# Shaping a Minibinder Against FliL

The starting design is an 84-residue minibinder that lays two helices and their connecting loop against the flagellar protein FliL from Alteromonadaceae.

Target sequence: MLSKKWRWIGLICLMMSGQNAMGAYAYYGLEPDIVTNYLSESSKNLGYVRVTVELMLEDANHLETAEHHAPLLRATTIDIFGRQPEEKVKSLTGREEIRQDVLRTLRELMQQETGSPLVKDVIFTKYLYQG

Starting binder: DDEDEEEEREEMIKAMLEILFYLMEVFLEVSGDKGLSKKTRKRMVKKLIRRMINLIDFIMENPDNEEIKEEFEDFKRYLEKLLQ

This is the structural model for those sequences.
């Protein structure tokens, strides 16, 4: 139970190594992995997805701001996945549509809350579903 | 096969609990985030609560024992009060 949170420290160290490249964007991992249900056509089975989400930030100096708003960024991603139909979650085309929706929504929200969209891109580095 | 059905049920219950704990952690983090506008915080908290309630309703449709059902019913009532 308690050990889940210790793995996240290692991911933070990886993101710091990407900050110094000329012209490179900073990356921020949304920890812990997103685990949430999606809309299943069968009422007998719970459909759920486990997703590792990395955010590409437009500038390394946005890293602190993204970290500060991580709870909102994570909650928003959960909400989007939870509204998706099963067939969309399970298809490659649907997965890309979800990724674009997440990107658009996070950018809009950060623009509203901070005055900058902050997020240049959203990357799913792990995407597992069951149900 | 009875072994396959029991294993599937155990995995489903484990997944439901994992999702509920995860949602609870996120709910607490957003609720305590003073850096969010009050409007955004309230909106997202309500969305998270509704999602937890929906998950509990799904769990209660397929309970195998009465003790688990009662605990989920109590938790649901608590969450419903928070929406008021």
């Amino acid at each position: 139970m308690l050990s889940k949170k210790w793995r996240w420290i290692g991911l933070i160290c990886l993101m710091m190594s990407g900050q110094n490249a000329m012209g490179a964007y900073a990356y921020y991992g949304l920890e812990p992995d997103i685990v949430t249900n999606y809309l299943s056509e069968s009422s007998k089975n719970l459909g759920y997805v486990r997703v590792t989400v990395e955010l590409m930030l437009e500038d390394a100096n946005h890293l602190e701001t993204a970290e500060h708003h991580a709870p909102l960024l994570r909650a928003t991603t959960i909400d989007i996945f939870g509204r998706q139909p099963e067939e969309k979650v399970k298809s490659l085309t649907g997965r890309e549509e979800i990724r674009q929706d997440v990107l658009r929504t996070l950018r809009e929200l950060m623009q509203q809350e901070t005055g900058s969209p902050l997020v240049k891109d959203v990357i799913f580095t792990k995407y597992l579903y069951q149900g | 096969d009875d072994e396959d059905e029991e294993e599937e049920r155990e995995e489903m219950i484990k997944a439901m609990l994992e999702i509920l704990f995860y949602l609870m952690e996120v709910f607490l983090e957003v609720s305590g985030d003073k850096g969010l506008s009050k409007k955004t915080r309230k909106r997202m908290v309500k969305k998270l609560i509704r999602r937890m309630i929906n998950l509990i309703d799904f769990i209660m449709e397929n309970p195998d024992n009465e003790e688990i059902k009662e605990e989920f019913e109590d938790f649901k009532r608590y969450l419903e009060k928070l929406l008021q």

Binder helix 1 runs from the target's strand residues Val35 and Tyr48 toward its helical Pro71. Helix 2 returns across target Leu72, Ala75 and Asp79 to a loop bearing Leu46. All structures here, and all gains, losses and ties, are estimated by computation rather than measured.

## The target's strands and neighboring loop

What does Ile19Phe do in helix 1? The mutant is predicted to bind worse. Isoleucine rests against target Val35, Thr36 and Tyr48, whereas phenylalanine keeps Val35 and trades the others for Ile78. The branched side chain seems to fit these strands better, and the starting design remains the template, the best design so far.

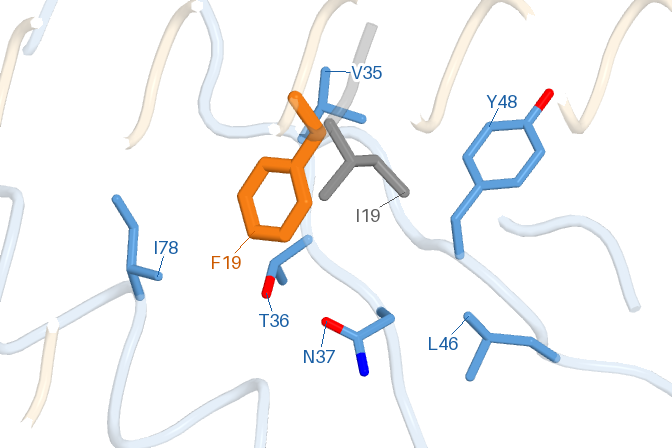
Ile19Phe near target Val35, Thr36, Tyr48 and Ile78, with the old side chain gray, the new one orange and target residues blue. Throughout, dashed lines are the polar contacts of just the one model drawn; the discussion ignores those that don't recur across predictions.

How does Phe58Tyr fare in helix 2? Predicted binding is stronger, and this mutant becomes the template. Phenylalanine touches target Lys44, Asn45 and Leu46, while tyrosine keeps only Leu46. A hydroxyl may suit this partly polar loop, but the contacts do not explain the gain.

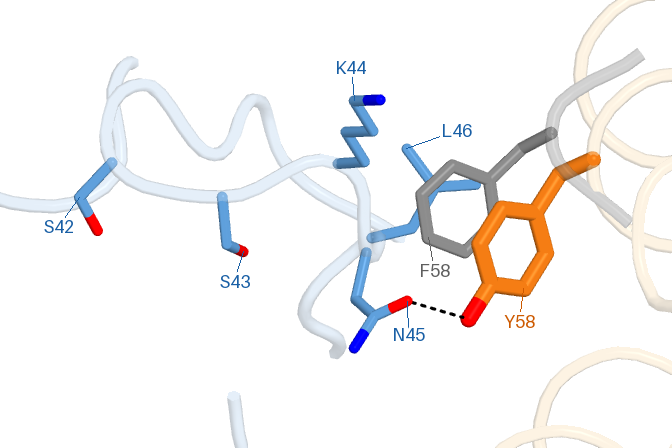
Phe58Tyr beside target Lys44, Asn45 and Leu46.

Does a longer side chain matter in helix 1, as in Ala15Met? Predicted binding is about the same, so alanine stays. Both residues lie against target Tyr48, and the extra length finds no new partner.

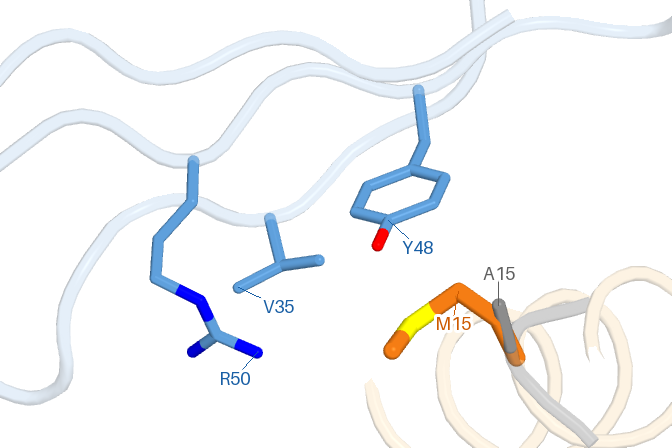
Ala15Met with target Val35, Tyr48 and Arg50.

What happens when Tyr22Asn replaces a helix 1 ring with a small amide? The substitution is predicted to boost binding and joins the template. Tyrosine's packing against target Pro32, Ile34, Arg74 and Ile78 gives way to a hydrogen bond with the backbone of target Val35. Other contacts rearrange: binder Met12 moves from target Tyr48 to Asn45 and Leu46, and binder Glu29 loses its salt bridge to target Arg74. The benefit may reflect this resettling as much as the new bond.

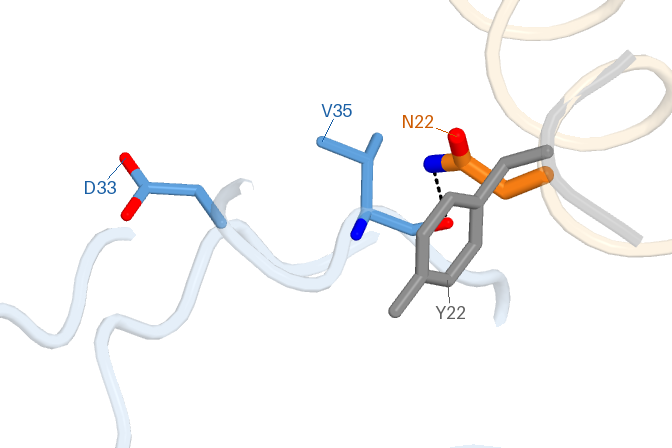
Tyr22Asn near target Asp33 and Val35, with the old binder laid onto the new pose.

## The target's helical face

What follows when Val26Asp puts a charge into helix 1? The mutant is expected to be a far weaker binder. Valine nestles against target Arg74, Ala75 and Ile78. Aspartate instead touches Pro71 and forms a salt bridge with Arg74, while the pose shifts and binder Ile19 loses target Asn37 and Tyr48. The salt bridge probably cannot repay the cost of placing a charge on a nonpolar patch.

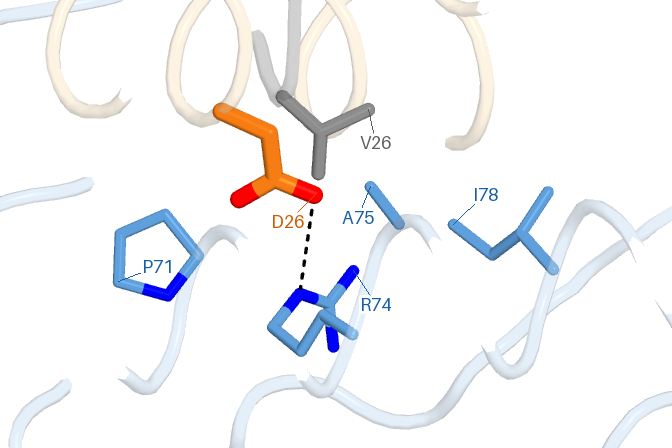
Val26Asp among target Pro71, Arg74, Ala75 and Ile78.

And the helix 1 pair Glu8Arg + Val26Asp? Predicted binding is again far weaker than the template's. Position 8 has no lasting target contact with either side chain. Asp26 pairs with target Arg74 and keeps Ala75 but loses Ile78, and binder Asn22 loses its hydrogen bond. Given the previous mutant, aspartate is the likely cause, and neither substitution is kept.

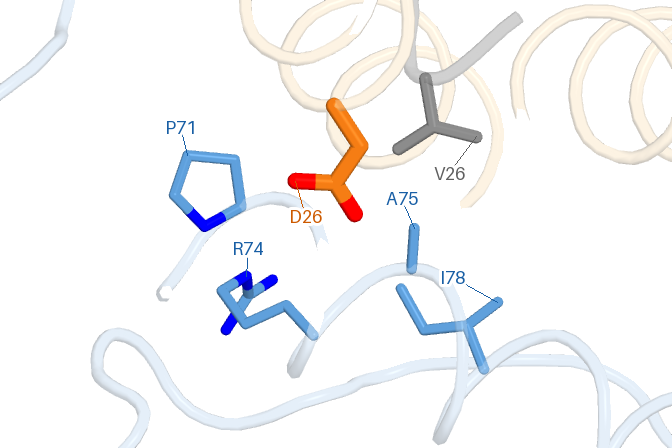
Val26Asp in the double mutant, with target Pro71, Arg74, Ala75 and Ile78.

How does helix 2 respond to Met44Lys? It is computed to be strongly unfavorable, so methionine stays. Methionine covers target Leu72, Ala75 and Thr76. Lysine keeps Leu72 and hydrogen-bonds to Thr76, but both it and binder Leu48 lose Ala75. Stripping water from a charged group here is probably costly.

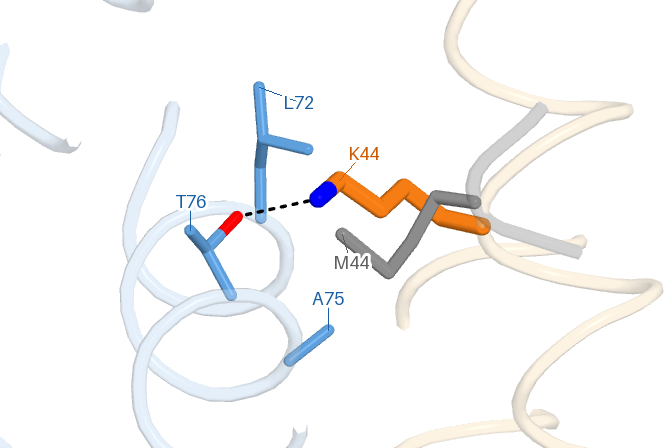
Met44Lys against target Leu72, Ala75 and Thr76.

## The binder's loop and the interface rim

What comes of giving the loop a side chain with Gly35Val? Predicted binding hardly changes, and the template keeps glycine. Glycine only grazes target His68, His69 and Glu113, while valine settles against His69, apparently adding little.

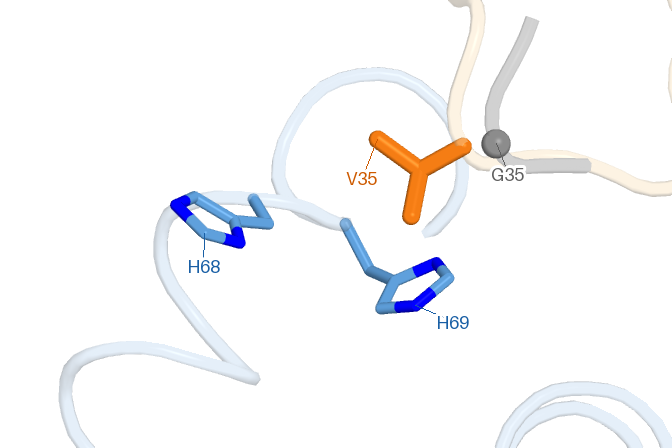
Binder Gly35Val beside target His68 and His69.

What does Glu8Arg do alone? This charge reversal is computed to be neutral and is set aside. Neither residue steadily reaches the target, which supports blaming aspartate in the earlier pair.

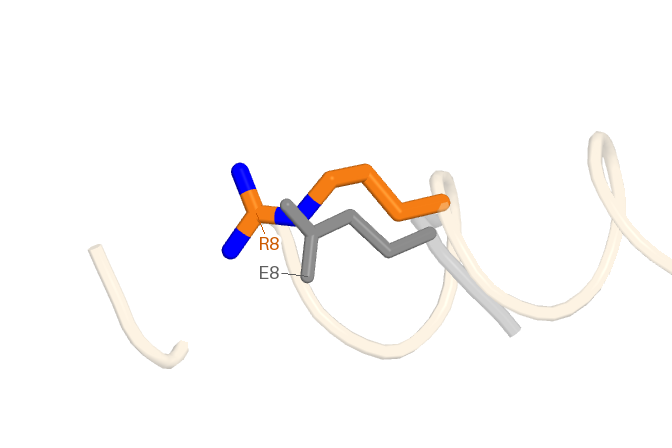
Glu8Arg, with no target residue close enough to draw.

How about Leu36His, in the loop? It is predicted to diminish binding, so leucine stays. Leucine leans on target Leu72 and Glu113. Histidine keeps Leu72 and hydrogen-bonds to His69, but loses Glu113. Binder Arg51 also exchanges a hydrogen bond to target Asn37 for contacts with Asp79 and Gly82. The new polar contacts seem a poor trade for leucine's nonpolar fit.

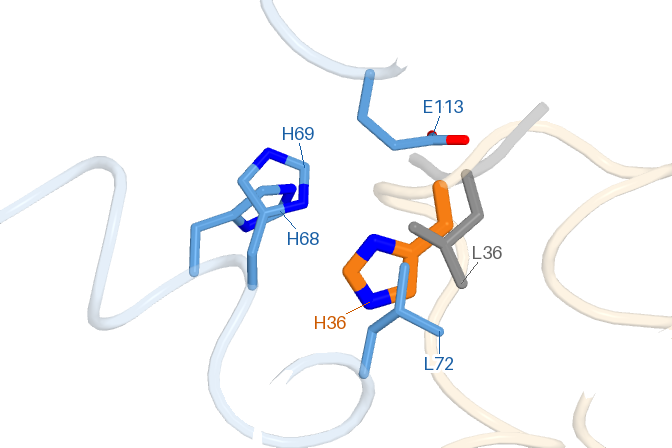
Leu36His with target His68, His69, Leu72 and Glu113.

Next door, what is the effect of Ser37Lys? The mutant is predicted to bind about as well and is not adopted. Serine's side-chain hydrogen bond to target Glu113 disappears, but the bond from the binder's backbone survives. Lysine also lies along Glu113 and bonds to the backbone of target Gln112, which may compensate.

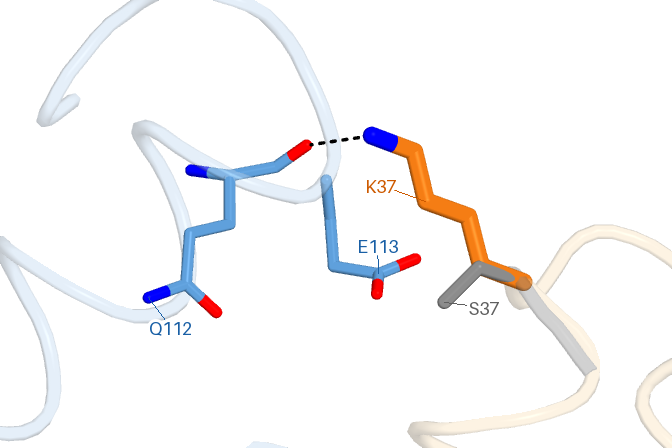
Ser37Lys beside target Gln112 and Glu113.

Does Phe21Met, in helix 1, make a difference? Predicted binding stays level, and phenylalanine remains. Neither side chain holds a steady contact with the target.

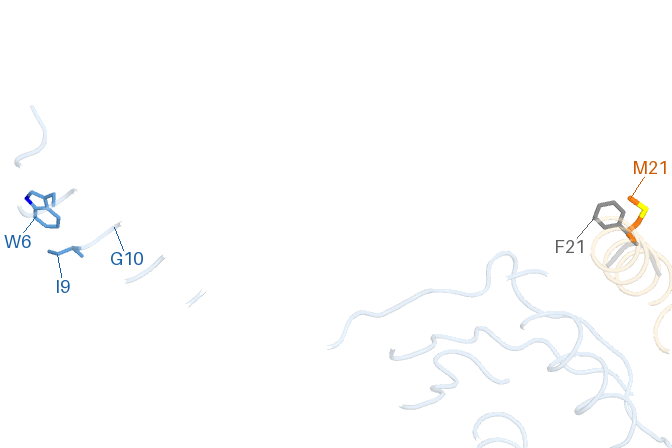
Phe21Met with target Trp6, Ile9 and Gly10.

What if Glu11Ser removes a charge from the same helix? The computed effect is negligible, leaving the template as it is. Neither residue consistently engages the target, and binder Ile19 loses its contact with target Asn37 at no evident cost.

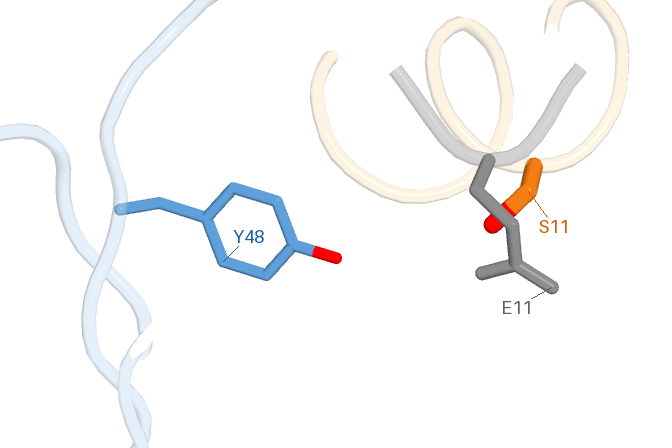
Glu11Ser near target Tyr48.

How do helix 1 and the loop fare together in Met16Ala + Gly35Val? The mutant is predicted to bind better, and both substitutions enter the template. Alanine only brushes target Leu46, where methionine packed, and the new valine meets target His68. Binder Asn22 loses its bond to the target backbone. Since Gly35Val alone is neutral, the gain presumably needs Met16Ala, by itself or in combination, though the contacts do not show why.

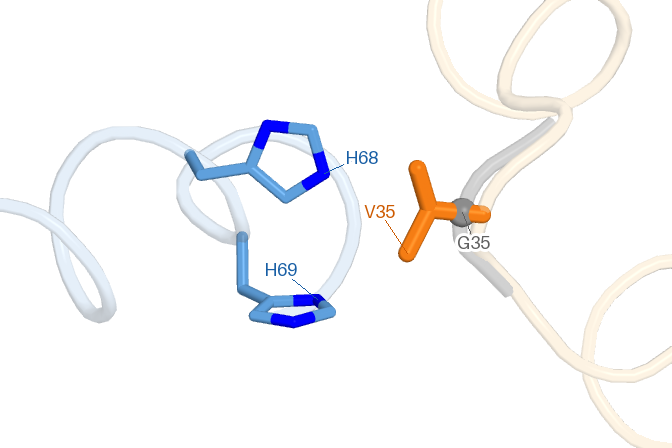
Binder Gly35Val in the double mutant, beside target His68 and His69.

## The middle of helix 2

What does swapping one positive residue for another do in Arg51Lys? Predicted binding is essentially unchanged, and arginine stays. Both hydrogen-bond to target Thr36 and Asn37, while lysine replaces a bond to the Ile78 backbone with packing on that residue. Either long donor appears to serve.

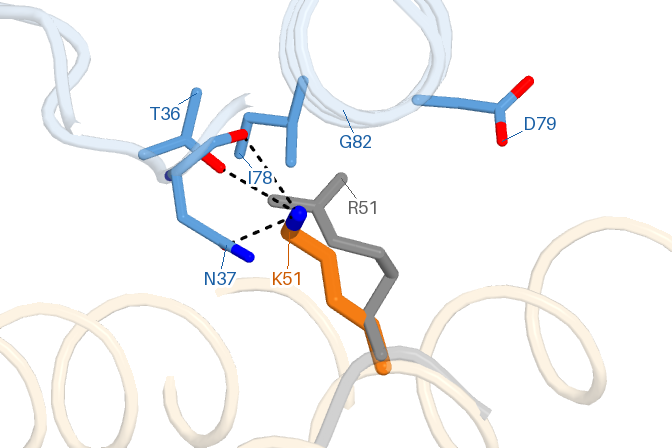
Arg51Lys among target Thr36, Asn37, Ile78 and Asp79.

What about Glu8Arg + Met44Tyr, with a substitution in each helix? The mutant is expected to be a comparable binder and is not carried forward. Arg8 merely skims target Asn45. Tyrosine keeps methionine's contacts with target Ala75 and Thr76 and adds Leu72 and Leu109, while binder Arg51 loses its bond to target Thr36. Beside the lysine result, this suggests that position 44 tolerates uncharged bulk better than a positive charge.

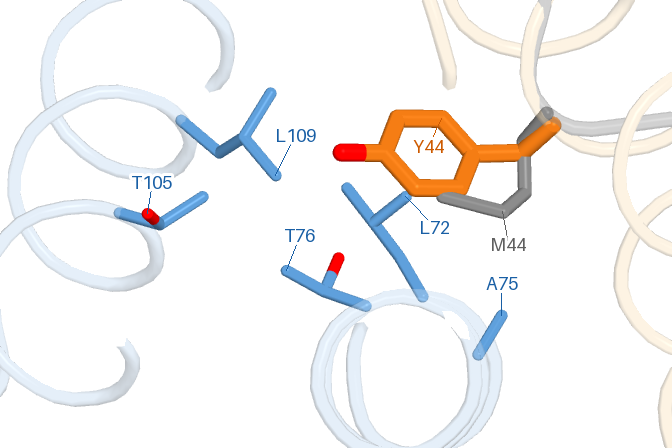
Met44Tyr with target Leu72, Ala75, Thr76 and Leu109.

## The whole interface

The best design carries Met16Ala + Tyr22Asn + Gly35Val + Phe58Tyr. It is predicted to bind far better than the start, with a confidently modelled interface.

Final binder: DDEDEEEEREEMIKAALEILFNLMEVFLEVSGDKVLSKKTRKRMVKKLIRRMINLIDYIMENPDNEEIKEEFEDFKRYLEKLLQ

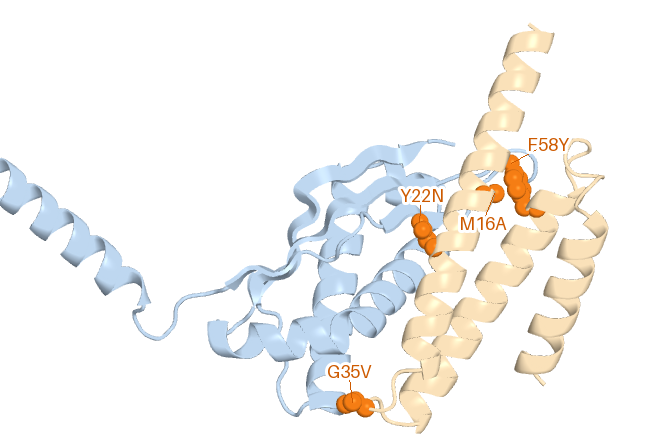
The final complex, with the target pale blue, the binder pale orange and side chains that differ from the start as orange spheres.

Against FliL, the predictions favor a nonpolar core: branched binder Ile19 on the target's strands, Val26, Met44 and Leu48 around target Ala75, and Leu36 on target Leu72. Tyrosine also appears acceptable at position 44.

Polar contacts surround that core in the favored design. Binder Ser37 and Thr40 hydrogen-bond to target Glu113, binder Glu18 and Lys47 pair with target Arg50 and Asp79 respectively, and arginine or lysine at 51 reaches target Thr36 and Asn37. Tyrosine is preferred at 58, where in the final model it bonds to the backbone of target Lys44 and Leu46. The predictions also favor asparagine at 22, and alanine at 16 together with valine at 35. They disfavor phenylalanine at 19, histidine at 36 and, above all, aspartate at 26 or lysine at 44, even when those charges find a polar partner.